User: A histidine on one strand of holo-[acyl-carrier-protein] synthase from Actinomycetota sits beside a helical patch, and a nanobody is modelled across both.

Target: MDHAGNIAGIGVDIVSVERIRVAAERSKAFLTRNFSDAELTYCLSQKEKYQHLAARFAAKEAVAKALGAGMKPTQVEVVHGPGGAPLARLSGTLQREHPDKRLFLSLSHDGEYAVAFCVAA

Starting nanobody: EVQLVESGGGLVQPGGSLRLSCAASGRTLSTFTMGWFRQAPGQEREFVALISRRDGRTDYSDSAKGRFTISRDNAKNTVYLQMNSLKPEDTGVYFCAAFDLRESFKFYWGQGTQVTVSS

The two are predicted to dock like this:
Amino acid sequence: MDHAGNIAGIGVDIVSVERIRVAAERSKAFLTRNFSDAELTYCLSQKEKYQHLAARFAAKEAVAKALGAGMKPTQVEVVHGPGGAPLARLSGTLQREHPDKRLFLSLSHDGEYAVAFCVAA
Amino acid sequence: EVQLVESGGGLVQPGGSLRLSCAASGRTLSTFTMGWFRQAPGQEREFVALISRRDGRTDYSDSAKGRFTISRDNAKNTVYLQMNSLKPEDTGVYFCAAFDLRESFKFYWGQGTQVTVSS
Repeated sequence: MDHAGNIAGIGVDIVSVERIRVAAERSKAFLTRNFSDAELTYCLSQKEKYQHLAARFAAKEAVAKALGAGMKPTQVEVVHGPGGAPLARLSGTLQREHPDKRLFLSLSHDGEYAVAFCVAA
Repeated sequence: EVQLVESGGGLVQPGGSLRLSCAASGRTLSTFTMGWFRQAPGQEREFVALISRRDGRTDYSDSAKGRFTISRDNAKNTVYLQMNSLKPEDTGVYFCAAFDLRESFKFYWGQGTQVTVSS
């Protein structure tokens, strides 16, 4: 474990799975505004699709908090990292303004809620 | 409507390579995010790889990362999965999937191609 002296920020967010389900079923624009093509394709292929979507929605908020930055949700893309762990991939102005940041994500869900935790270093 | 046909599966020894192809007809491939999934006997279908329709960004499962490469050829209306360093655990039926993000929000699936990795 490396030194903790280089942590630039942390963020956490909790999201209701039911609220995500309702929003997604009400409006396809909600989905395309908040999730990348890759995220939608992965999440909607899963049996527990709304839990996966909620976790990624929470992840984008957690990343924004950890960076202390405003952002469009699609500028943060959650992909599969080592060991299947989630990894945040930045794009656009967000990536350009934070080129040296390392982002660490942890996601969890229990059927009703999804939580995401992010450390920026 | 789009029809997807996989090919390129077969029997291969551990450490070997295979290249899977997924030919699309009915609609152009460029309008879909494309993916590969696999299903081993007695297991649920699992994600392997995907490639976005617009920017070509990819995502891989942990088991595929570093060994498999998804790519697409829009001129041939075909998506590929290059599988290297194959292991017995990679044995299964590999399915091509197309996700229509613009109109139907539906998945279209191929019928699958068998990959068997054994001595």

Where do they meet?

Model: That histidine is the target's H80, held by binder D59 in CDR2. Binder R53 and R54 pair with target D37, while CDR3 covers the helical surface from K28 to S45. Numbering is sequential along each chain, not an antibody scheme. Every structure and outcome here is computed, and none is measured.

User: Imagine the nanobody with S52A, R57S and L101I. How does its affinity compare?

Model: Higher, as predicted, making this mutant the running best. S57 gives up a salt bridge to target E77 but removes a positive charge near target R89, and I101 adds contact with target T32. Either could help, while A52 makes no lasting contact.

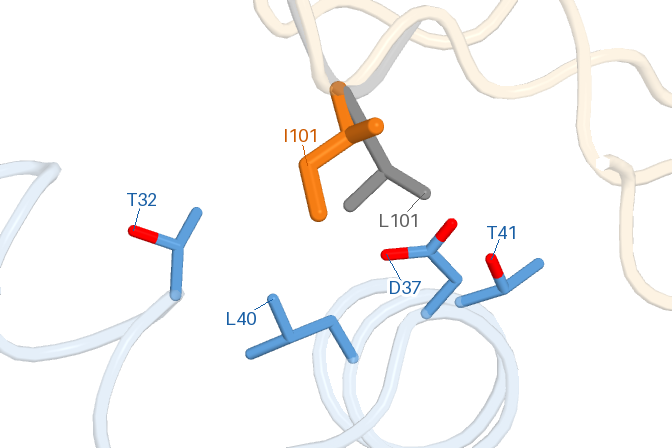
L101I near target T32, D37 and L40, with the old side chain gray, the new orange and target residues blue. Dashes in these pictures mark polar contacts in a single prediction; the text goes by what most predictions agree on, which may be fewer bonds.

User: Gain, loss or no change from T33N, L50P, R53D and F107H?

Model: A large predicted loss, with no reliable placement on the target. D53 replaces a salt-bridge partner of target D37 with a like charge, and proline may distort the strand at binder position 50.

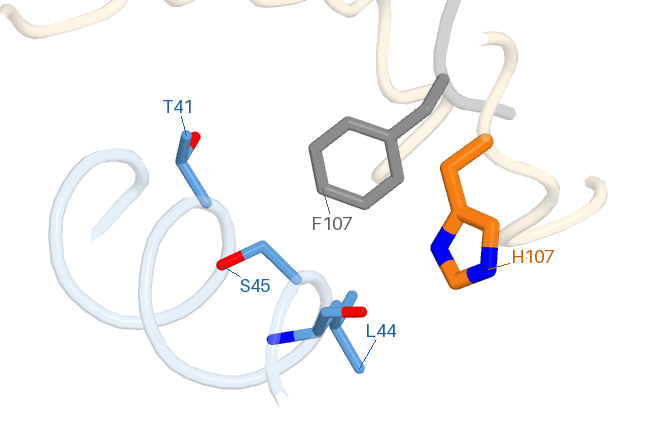
F107H beside target T41, L44 and S45.

User: Is the interaction reinforced by T28S, F99H and S104N?

Model: No, it is predicted to stay about the same, so none is kept. Binder H99 adds a hydrogen bond to target T41 and trades contact with L44 for L40. The other changes lie at or beyond the rim.

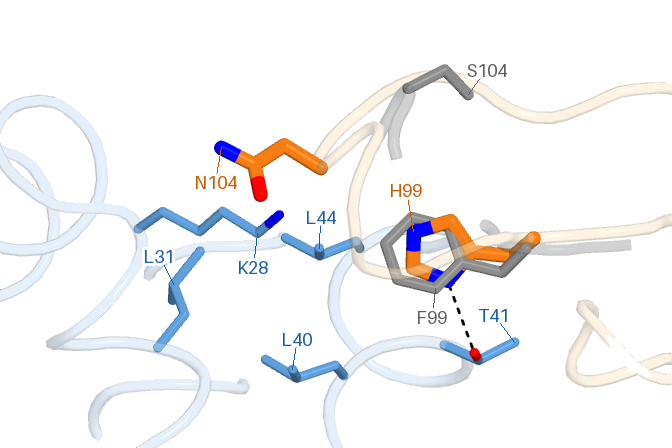
F99H and S104N with target K28, L40, T41 and L44.

User: Should I expect S57D, D59T and F105Y to boost binding?

Model: No, expect a steep decline, and an uncertain binding position. Threonine may not reproduce D59's hydrogen bonds to target H80, and Y105 brings a hydroxyl toward target L31 and L44.

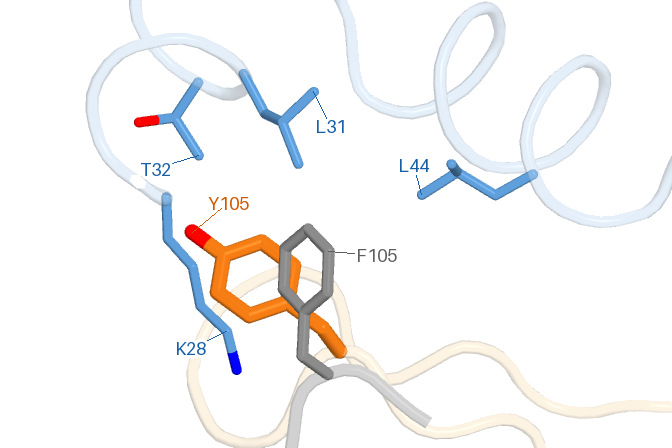
F105Y near target K28, L31 and L44.

User: How does T33I, I101L and R102K rank against the running best?

Model: Far below it in the predictions, without a dependable complex. Binder R102 has no stable contact to lose, and L101 is the starting residue, so I suspect I33 crowds target T41.

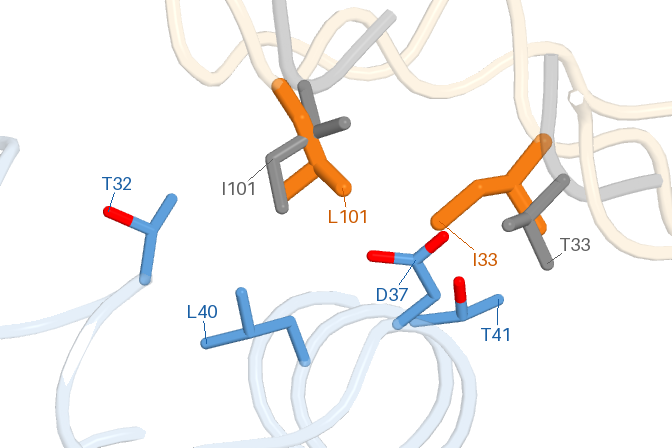
I101L and T33I near target D37, L40 and T41.

User: Suppose the only changes are L50R, R53K, S57D and R102G. What happens to affinity?

Model: Predicted affinity is much lower. Binder R50 forms a salt bridge to target D37, but K53 loses its own. Contacts with target Y42, H80 and R89 also drop away, suggesting that relocating the charge unsettles the fit.

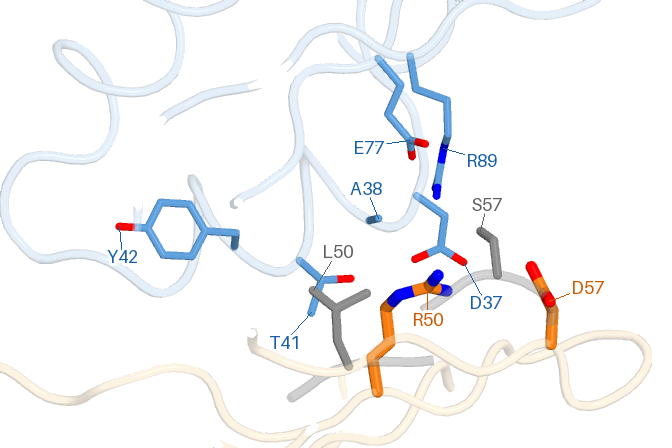
L50R and S57D with target D37, Y42, E77 and R89.

User: Gain or loss from R53N, D59Q and F107Y?

Model: A heavy computed loss, and no trustworthy docking. Neutral amides replace the charges facing target D37 and H80, plausibly weakening both polar anchors together.

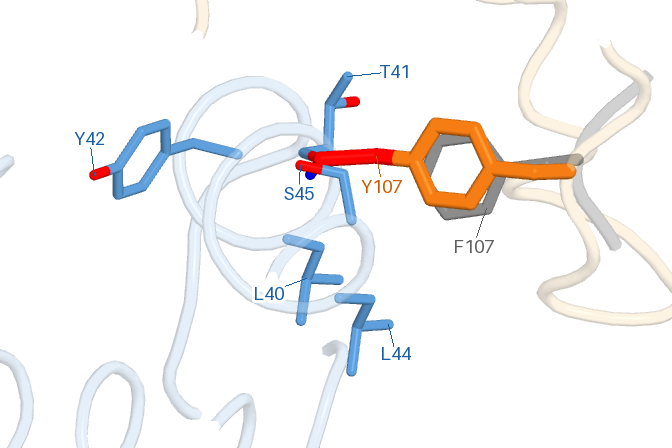
F107Y beside target T41, L44 and S45.

User: Do R53N, I101Y, S104T and F107Y strengthen the interaction?

Model: No, they are predicted to undermine it badly. Binder Y107 gains hydrogen bonds to the backbone of target T41 and S45. However, N53 releases target D37 and Y101 loses target T32 and L40, which probably costs more.

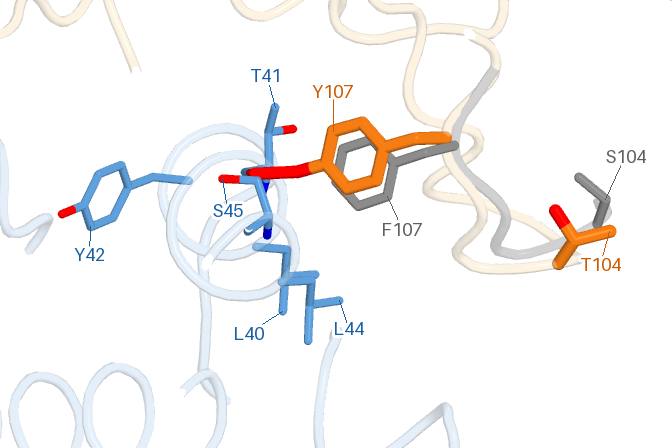
F107Y and S104T, with target T41, L44 and S45.

User: Would T33I, D59G and F105I boost binding?

Model: No, a sharp decline is expected, with the placement unresolved. Glycine has no side chain to hold target H80, and isoleucine lacks the ring that spans target K28, L31 and L44.

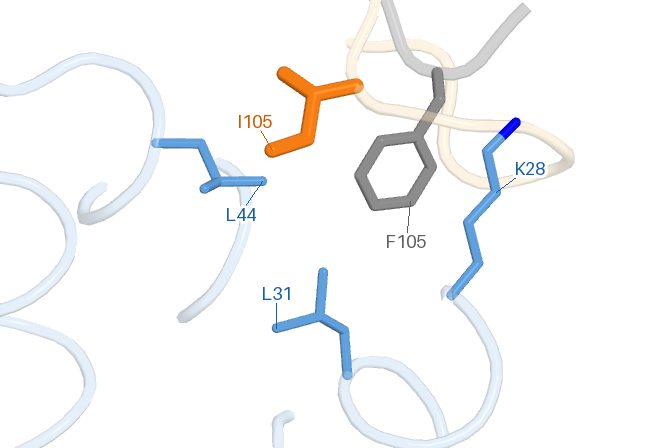
F105I laid onto the earlier design's pose, near target K28, L31 and L44.

User: Where does the T58Q and D59S mutant rank?

Model: Far below the running best, by prediction. Binder position 58 loses its backbone hydrogen bond to target R89, and S59 lets go of target V79 and H80. Binder K65 releases H80 too, so this edge seems to loosen as a unit.

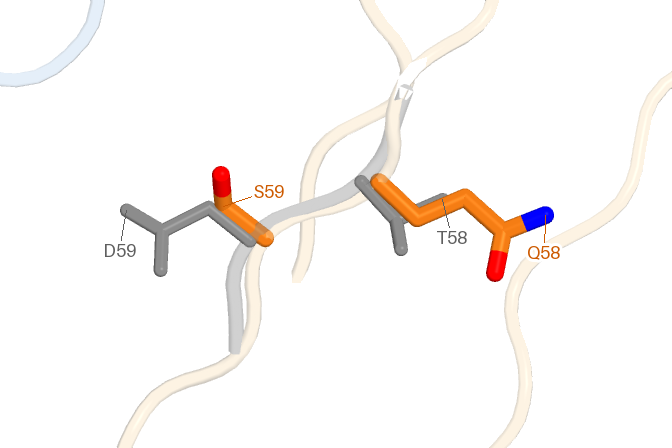
D59S and T58Q, with the old binder laid onto the new pose and no target residue close enough to draw.

User: With just T31R and T33S, how does affinity compare?

Model: It is predicted to be higher, and both are carried forward. Binder S33 stays against target T41 and adds a hydrogen bond, while A52 and F99 gain contact with target A38 and L40. R31 makes no regular contact, so the smaller serine is the likelier cause.

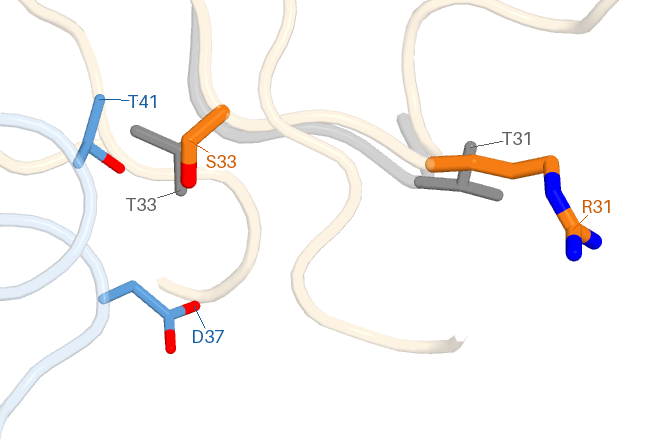
T33S and T31R, with target D37 and T41.

User: Gain, loss or neither from L50F, T58D, D59L and F99N?

Model: A major predicted loss, leaving the arrangement in doubt. Leucine's side chain cannot hydrogen-bond to target H80, and F50 may be too bulky against target A38, T41 and Y42.

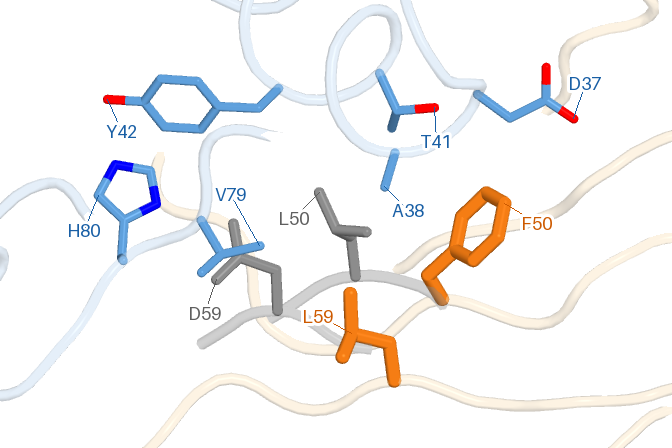
L50F and D59L near target A38, Y42, V79 and H80.

User: Is binding reinforced by F32Y, F99H, E103D and S104N?

Model: Yes, in the predictions, and this becomes the running best. Binder H99 keeps target L40, T41 and L44 and hydrogen-bonds to T41, while S33 loses that bond. Binder E44 gains a salt bridge to target K47, and F105 reaches target T32. F99H and S104N also appeared in a neutral mutant, so credit is unclear.

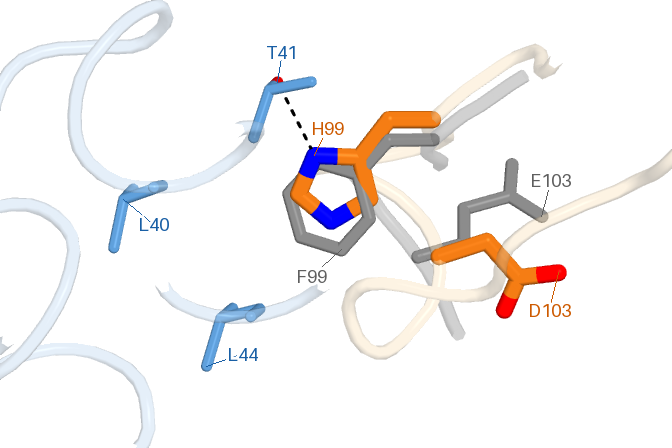
F99H and E103D, with target L40, T41 and L44.

User: Should D59E and F105V improve binding?

Model: No, expect a large decline. Binder E59 preserves the hydrogen bonds to target H80, but neighboring bonds to target R89 and G84 disappear. V105 retains only target L31, losing K28, T32 and L44. Extra length at one position and lost bulk at the other could both matter.

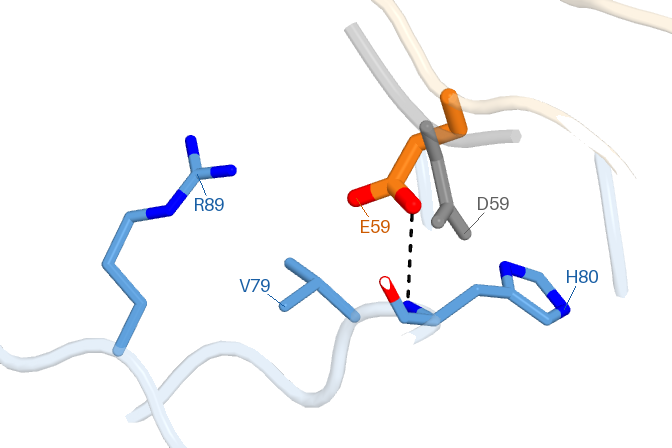
D59E beside target V79, H80 and R89.

User: How would you rank S33L, R54Y, I101L and N104Q?

Model: Far below the running best, as computed, with no convincing binding mode. Y54 cannot form a salt bridge to target D37, and L33 may crowd target T41.

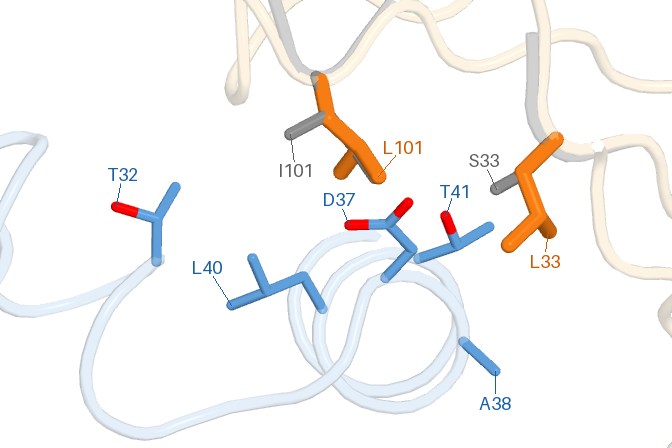
I101L and S33L near target D37, L40 and T41.

User: Picture the running best with A52V and S57R. How does affinity compare?

Model: Predicted affinity is lower. V52 still touches target A38. R57 regains its salt bridge to target E77 but again sits near positive R89, and binder T58 loses its backbone bond to R89. Repulsion would fit the earlier gain with S57, though position 52 changes both times.

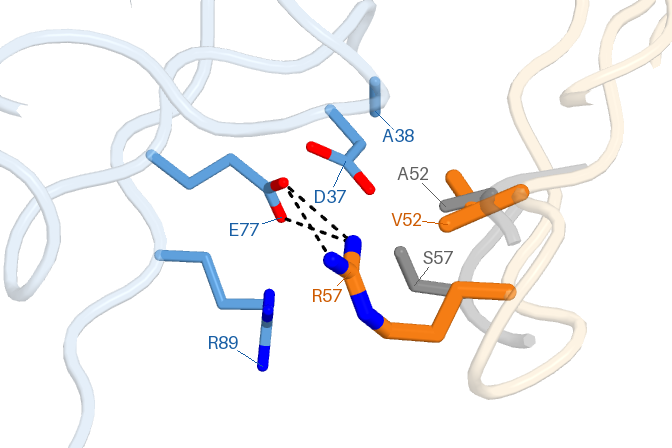
S57R and A52V with target A38, E77 and R89.

User: Gain, loss or no change from D59K and N104D?

Model: A large predicted loss, with no credible placement. Binder N104 only grazes target K28, so the likelier cause is K59, which reverses the charge facing target H80.

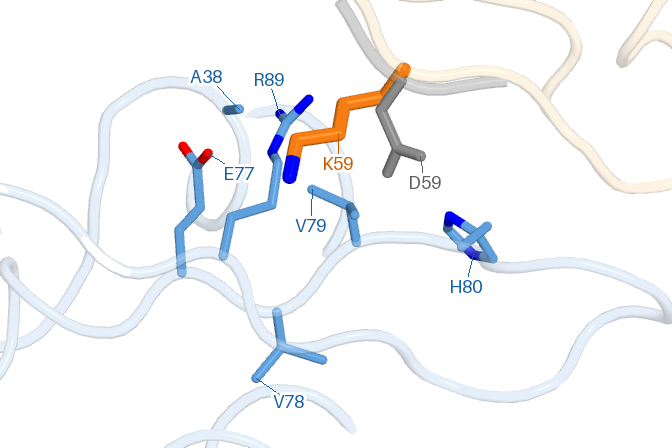
D59K laid onto the earlier design's pose, near target V79, H80 and R89.

User: Do A52L, D59Y and F107Y reinforce the interaction?

Model: No, they are predicted to weaken it severely, and the complex is poorly defined. Larger side chains facing target A38 and H80 may simply not fit.

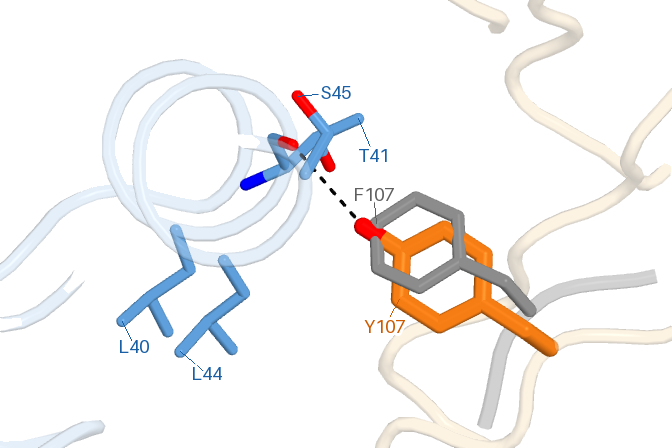
F107Y near target T41, L44 and S45.

User: Should I expect a boost from S33G, R53G, N104A and F105L?

Model: No, expect a steep drop. Binder G53 holds target D37 only through its backbone, L105 keeps only target L31, and G33 just brushes target T41. A new salt bridge from binder D103 to target K28 apparently cannot compensate.

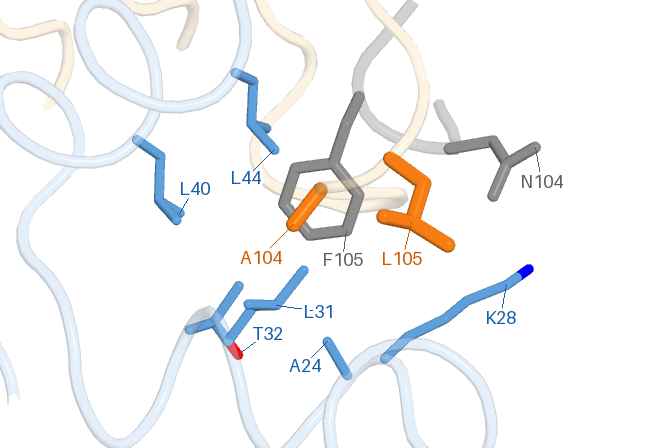
F105L and N104A near target K28, L31, T32 and L44.

User: Which design is best overall?

Model: The one carrying T31R, F32Y, T33S, S52A, R57S, F99H, L101I, E103D and S104N. It is predicted to bind far better than the start, with a confidently modelled interface.

Final nanobody: EVQLVESGGGLVQPGGSLRLSCAASGRTLSRYSMGWFRQAPGQEREFVALIARRDGSTDYSDSAKGRFTISRDNAKNTVYLQMNSLKPEDTGVYFCAAHDIRDNFKFYWGQGTQVTVSS

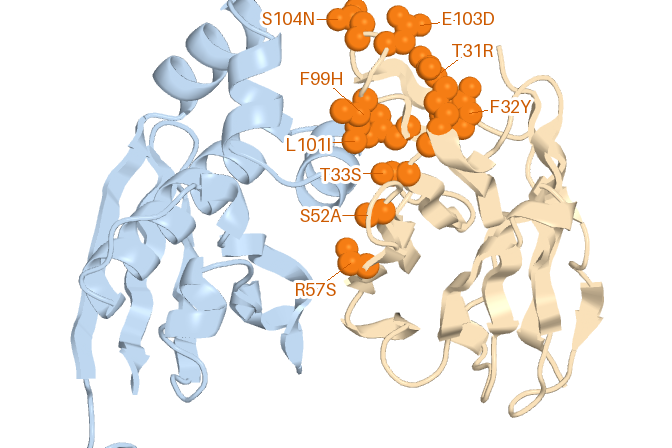
The final complex, with the target pale blue, the binder pale orange and changed side chains as orange spheres.

User: What does this target want from a binder?

Model: The predictions favor aspartate at binder position 59 for target H80, beside T58's backbone bond to R89, and arginines at 53 and 54 for target D37. Along the target's helices they favor hydrophobic L50 and I101, phenylalanines at 105 and 107, and a ring at 99, where histidine can hydrogen-bond to target T41. Small residues appear to suit binder positions 33, 52 and 57.

They argue against bulk at 33, positive charge near target R89, shrinking F105, and replacing R53 or D59. Every mutant altering either of those last two fares far worse, although changes always come in groups, so each residue's role remains an inference.